Researcher: The target is an anti-sigma factor antagonist from a Rhodocyclaceae bacterium: MNVSTSTRDTVATIRLQGRFDFSVHREFREAVKSAVSASAVREIEIDLSAVSYMDSSALGMLLLSRENAATERKTVVLVRPAENVRQVLEVANFHKLFTIR

The starting nanobody, numbered sequentially: QVQLQESGGGLVQAGGSLRLSCAASGNTFIIGKMGWYRQAPGKERELVASISRDGSTNYADSVKGRFTISRDNAKNTVYLQMNSLKPEDTAVYYCAAGPAGLDFPPEFHPDFVLYWGQGTQVTVSS

Backbone model:
Amino acid sequence: MNVSTSTRDTVATIRLQGRFDFSVHREFREAVKSAVSASAVREIEIDLSAVSYMDSSALGMLLLSRENAATERKTVVLVRPAENVRQVLEVANFHKLFTIR
Amino acid sequence: QVQLQESGGGLVQAGGSLRLSCAASGNTFIIGKMGWYRQAPGKERELVASISRDGSTNYADSVKGRFTISRDNAKNTVYLQMNSLKPEDTAVYYCAAGPAGLDFPPEFHPDFVLYWGQGTQVTVSS
């Protein structure tokens, strides 16, 4: 599982690769904290295109990222989930909580 | 959004008891573990007790045997029964709620808190 971050203009992108489960929580939390702390950033994209598996702990981590960003008036969007990940997000009603592109 | 509303704080003599309540409202389906933190003047906020949806509990050493946390999932409400109160228990007590899916660290670390209450003052006089 790999977590990488890049920033362009006002958008920070956190890219996840592999299994998105509790084992990555420290790396993910640190990436989110860095993006939330960056004064130029207004939107945080969580890129799910390389995520092969996602469980309930990942859903909890996504919820935390949304709330942490909101304290600094920043938004979190979920981008490019594969079909299996998309189904997990839809069953959890995340389309009502996040913009998913 | 979820809102947490504490009640039950107040002034009590040492040796007395208080019962705190925290009701969660709004999108409560995203709430997992709940608990209580406290912050005394000049000190860092510390975990007092936590309870998972399945009823599993965790307590700070300083309150074990004196405080009991309980939870009514149907009402989305958590309670803290505080017995044998000491002046050292004087603090603002904050309700905390974490996200569904993160019940599995046994302690309720503040990095996993999704929502905080506004706090309720507990003052224990000697």

Modeller: All the structures and outcomes here are computed predictions, untested by experiment.

Researcher: Imagine a candidate that differs from the starting binder only by F112W, in CDR3. How does its affinity compare?

Modeller: Predicted affinity is comparable, so the starting design remains the current lead. Binder Phe112 rests against target Phe22 and His25. Tryptophan keeps both and also reaches target Leu64, with no evident benefit.

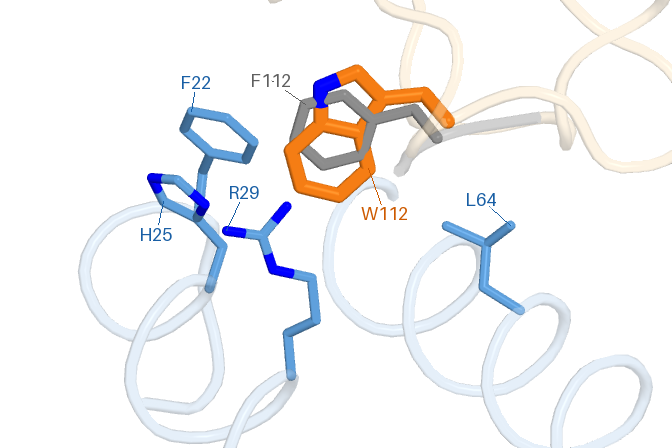
F112W beside target Phe22, His25 and Leu64, with the old side chain gray, the new one orange and target residues blue. Dashes in these pictures mark polar contacts in a single prediction; the text follows the consensus of the predictions, so the two can differ.

Researcher: Does L114K, also in CDR3, disrupt association?

Modeller: Yes, predicted association weakens. Binder Leu114 lies against target Leu64 and Glu67, while the lysine candidate has no reliable placement. Lysine could in principle pair with glutamate, but losing hydrophobic packing probably matters more.

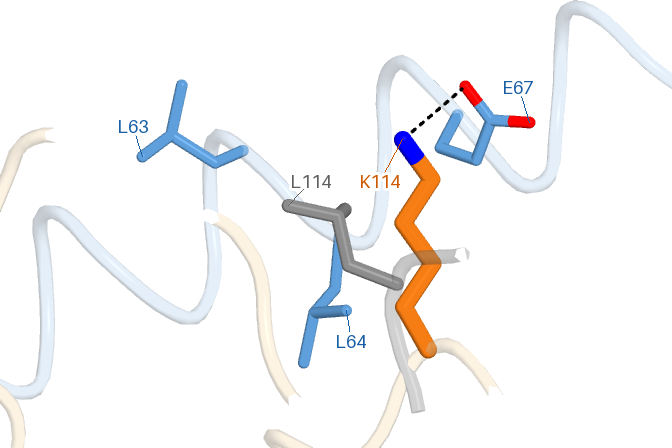
L114K near target Leu63, Leu64 and Glu67.

Researcher: Rate G101S/Y115A in CDR3 as positive, negative or null for affinity.

Modeller: Negative, the predictions say. Binder Gly101 grazes target Ser56 and Ser57, and binder Tyr115 grazes target Glu67. With both replaced, the binding arrangement is uncertain, and either change could be responsible.

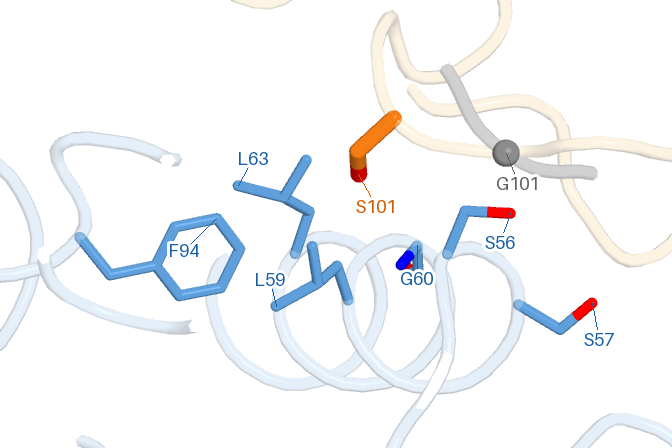
G101S near target Ser56, Ser57 and Gly60.

Researcher: Should I expect L102M/P105V, in the same loop, to boost binding?

Modeller: Yes, a boost is predicted, and this becomes the current lead. Binder Met102 keeps leucine's contacts with target Phe22, Ser57 and Gly60, trading Met61 for Leu64. Binder Val105 meets target Phe22, as proline does. Nearby, binder Gly101 gains a backbone hydrogen bond to target Ser56, and binder Phe104 settles against target Phe22 and Ser57. A more flexible loop may seat better, though this candidate cannot separate the two changes.

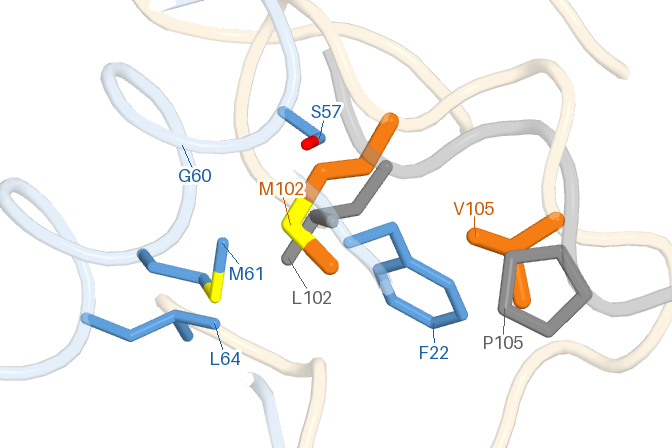
L102M/P105V with target Phe22, Ser57, Gly60, Met61 and Leu64.

Researcher: Does the candidate with S56T, in the binder's CDR2, hold on more tightly?

Modeller: Seemingly not; its modelled grip stays similar. Neither serine nor threonine makes a lasting target contact there, and serine stays.

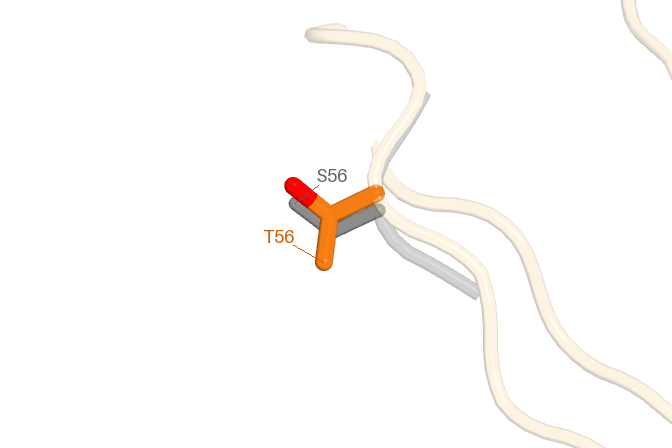
S56T on the binder, with no target residue close enough to draw.

Researcher: Suppose the only change to the current lead is V113L, in CDR3. How does affinity compare?

Modeller: It is predicted to be far lower. Binder Val113 only brushes target Leu64, yet leucine leaves no dependable binding arrangement. So faint a contact does not explain the loss; perhaps beta-branched valine supports the loop's shape.

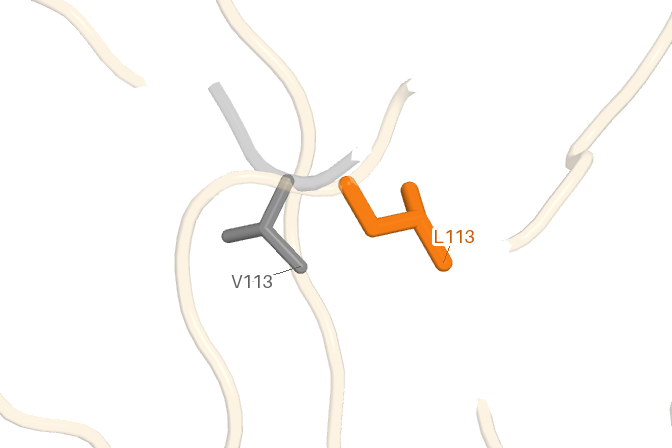
V113L, with no target residue near enough to show.

Researcher: Does L114Y disrupt association?

Modeller: Yes, severely, in the predictions. In the current lead, binder Leu114 nestles against Leu63, Leu64 and Glu67 on a target helix. The tyrosine candidate cannot be placed reliably. Together with the lysine result, this suggests a preference for a compact hydrophobic side chain.

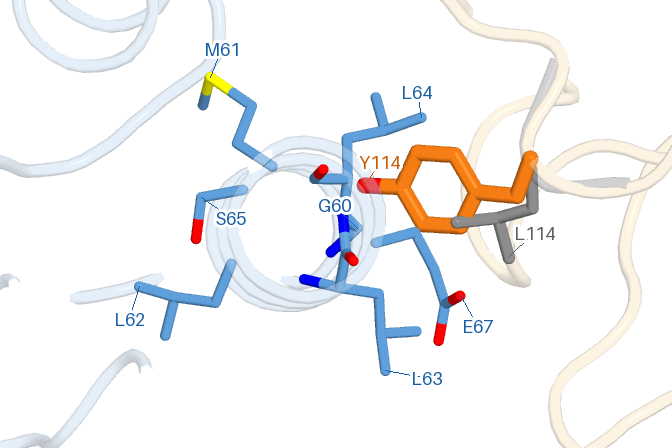
L114Y laid onto the earlier design's pose, beside target Leu63, Leu64 and Glu67.

Researcher: Is G101A/Y115R positive, negative or null for affinity?

Modeller: Strongly negative, as computed. Binder Gly101 hydrogen-bonds through its backbone to target Ser56, and binder Tyr115 leans on target Glu67; the candidate has no convincing fit. An added methyl might crowd the backbone's approach, or arginine might replace the aromatic ring poorly. Neither change is isolated.

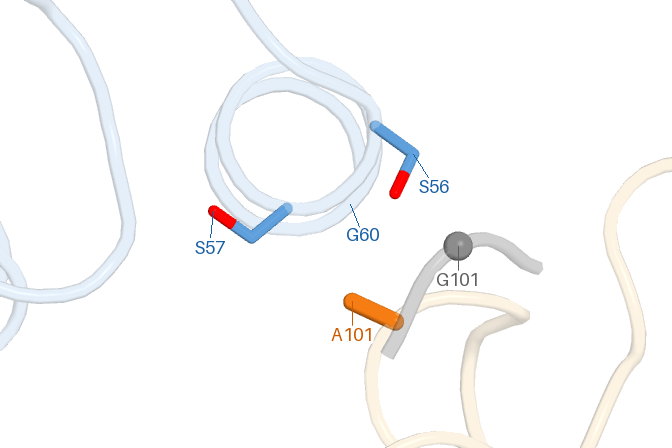
G101A laid onto the earlier design's pose, near target Ser56, Ser57 and Gly60.

Researcher: Should I expect a boost from F104M in CDR3?

Modeller: No, expect a decline. Binder Phe104 touches target Phe22 and Ser57, whereas methionine holds no steady contact. A flexible chain may settle here less readily than a flat ring.

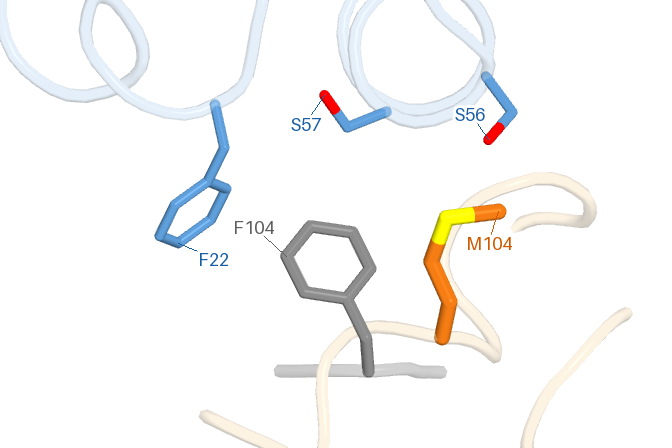
F104M with target Phe22, Ser56 and Ser57.

Researcher: Does the candidate with A100L, in CDR3, hold on more tightly?

Modeller: Seemingly yes; its predicted grip is far tighter, making it the current lead. Binder Ala100 only skims target Ser56 and Gly60, while leucine reaches target Leu59 and Leu63. Covering that hydrophobic helix surface probably outweighs the contact lost between binder Met102 and target Leu64.

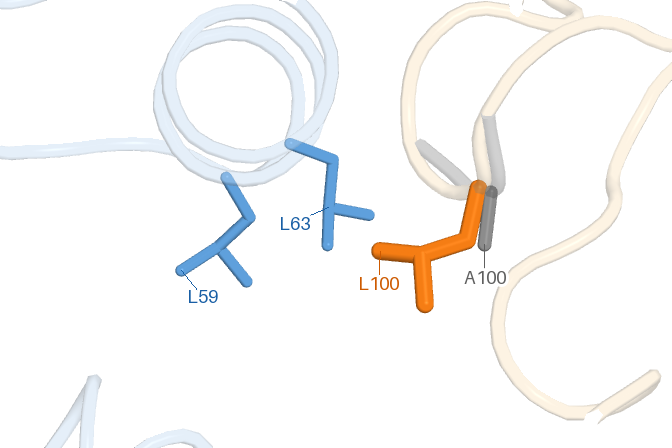
A100L with target Leu59 and Leu63.

Researcher: Imagine changing only its neighbour, with P99Y. How does affinity compare?

Modeller: Computed affinity is far lower. Binder Pro99 fits against target Gly60, Leu63 and Leu64, and tyrosine leaves the complex poorly defined. The large ring probably lacks room, and the loop may also miss proline's rigidity.

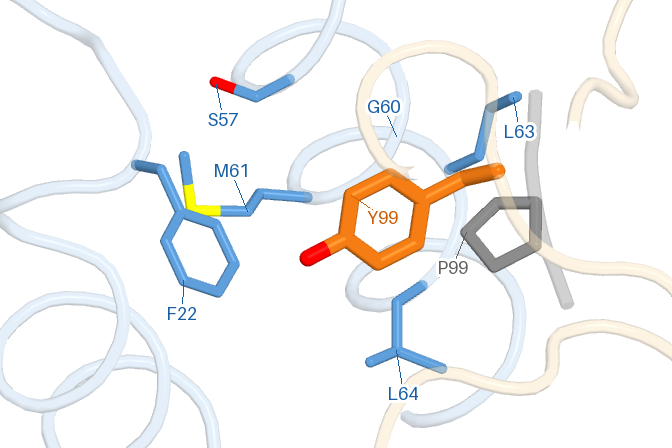
P99Y near target Gly60, Leu63 and Leu64.

Researcher: Does F104H disrupt association?

Modeller: No, association is predicted to improve, and this becomes the current lead. Binder His104 keeps phenylalanine's contact with target Ser57 but gives up Phe22. Contacts alone do not explain the gain. A smaller, polar ring may suit the serine's surroundings while retaining the flat shape methionine lacks.

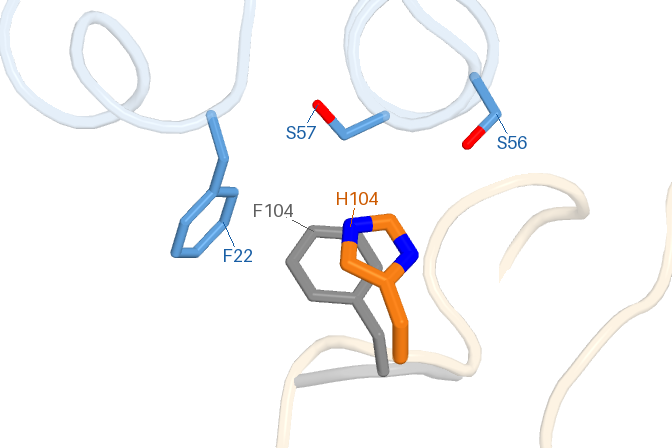
F104H with target Phe22, Ser56 and Ser57.

Researcher: How would you rate F29Y, in CDR1, for affinity?

Modeller: Null, by prediction, so phenylalanine stays. Binder Phe29 touches target Leu97. Tyrosine instead hydrogen-bonds to the backbone of target Ala92 and rests on Asn93, apparently an even trade of hydrophobic for polar contact.

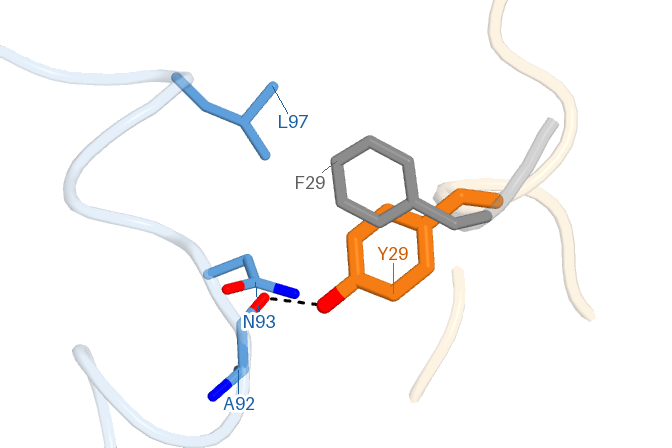
F29Y with target Ala92, Asn93 and Leu97.

Researcher: Should I expect F29P/L114Y to boost binding?

Modeller: No, expect a steep decline. Binder Phe29 meets target Leu97, and binder Leu114 meets target Leu63, Leu64 and Glu67; replacing both leaves no trustworthy placement. L114Y alone does badly in an earlier lead and could account for this, so proline's effect is unknown.

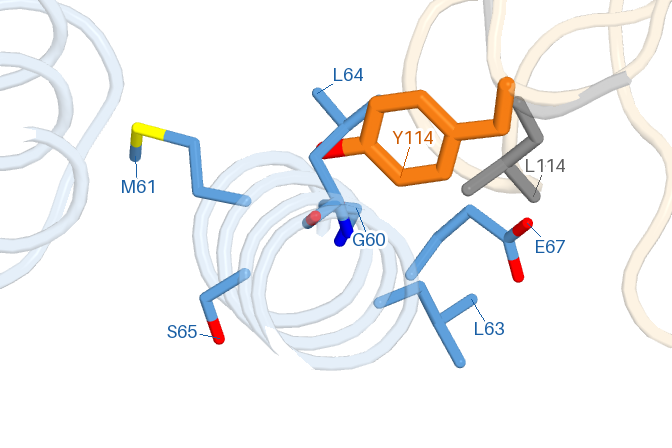
L114Y laid onto the earlier design's pose, near target Leu63, Leu64 and Glu67.

Researcher: Does the L100Y/L114I candidate hold on more tightly?

Modeller: Seemingly not; its modelled grip loosens greatly. Binder Leu100's packing against target Leu59 and Leu63 gives way to glancing tyrosine contacts with those residues, Ser56 and Gly60. Binder Ile114 keeps target Leu64 and Glu67 but loses Leu63. Poorer coverage of that leucine is a plausible cause, though neither change can be singled out.

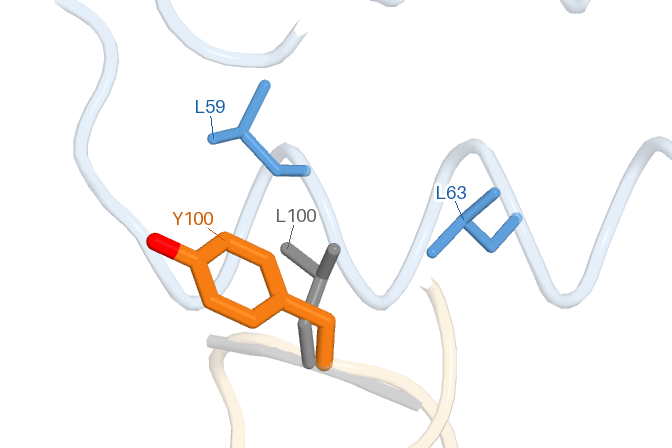
L100Y with target Leu59 and Leu63.

Researcher: Picture the current lead with only V105P, restoring the starting residue. How does affinity compare?

Modeller: Predicted affinity is lower, so valine stays. Both residues touch target Phe22, but with proline, binder Gly101 loses its hydrogen bond to target Ser56, even as binder Met102 gains target Met61 and Leu64. Valine thus appears to contribute in its own right, perhaps by letting the backbone align.

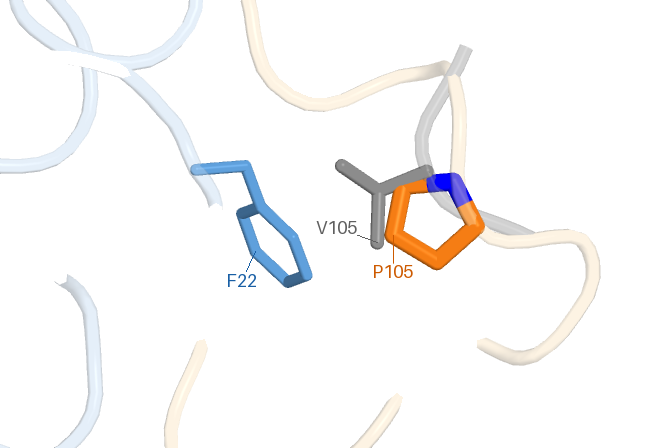
V105P with target Phe22.

Researcher: Which design is best overall?

Modeller: The one carrying A100L/L102M/F104H/P105V, with a confidently modelled interface and far better predicted binding than the start: QVQLQESGGGLVQAGGSLRLSCAASGNTFIIGKMGWYRQAPGKERELVASISRDGSTNYADSVKGRFTISRDNAKNTVYLQMNSLKPEDTAVYYCAAGPLGMDHVPEFHPDFVLYWGQGTQVTVSS

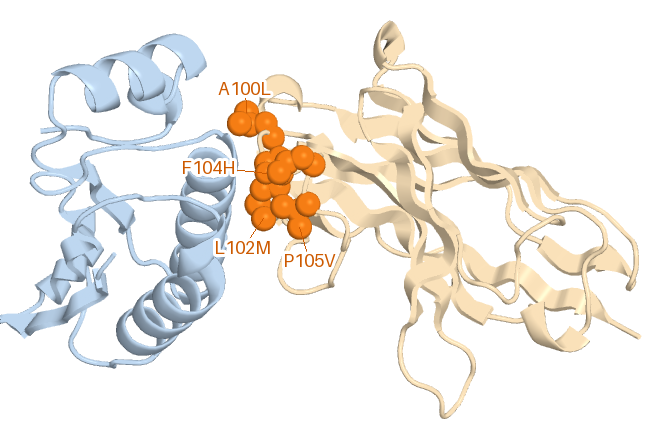
The whole final complex, with the target pale blue, the binder pale orange and side chains that differ from the start as orange spheres.

Researcher: What does this target want from a binder?

Modeller: The predictions favor a CDR3 that covers the target's helical Leu59, Leu63 and Leu64 with aliphatic side chains, here binder Pro99, Leu100 and Leu114. From CDR1, Phe29 and Ile30 extend the hydrophobic cover to target Leu97. Binder Met102, Val105 and Phe112 supply nonpolar packing around target Phe22, with tryptophan tolerated at 112, as tyrosine is at 29.

The favored design also has polar contacts. Binder Gly101 hydrogen-bonds through its backbone to target Ser56 and Ser57, and binder His104 sets a small polar ring against that Ser57. Binder Asp111 forms a salt bridge with target Arg29, although no candidate probes its importance, and binder Tyr115 rests on target Glu67.

On the binder, the predictions argue against tyrosine at 99 or 114, lysine at 114, methionine at 104, proline at 105 and leucine at 113. They also disfavor L100Y/L114I and both paired replacements of Gly101 and Tyr115. Matching the shape of the target's leucine patch appears to matter more than adding bulk.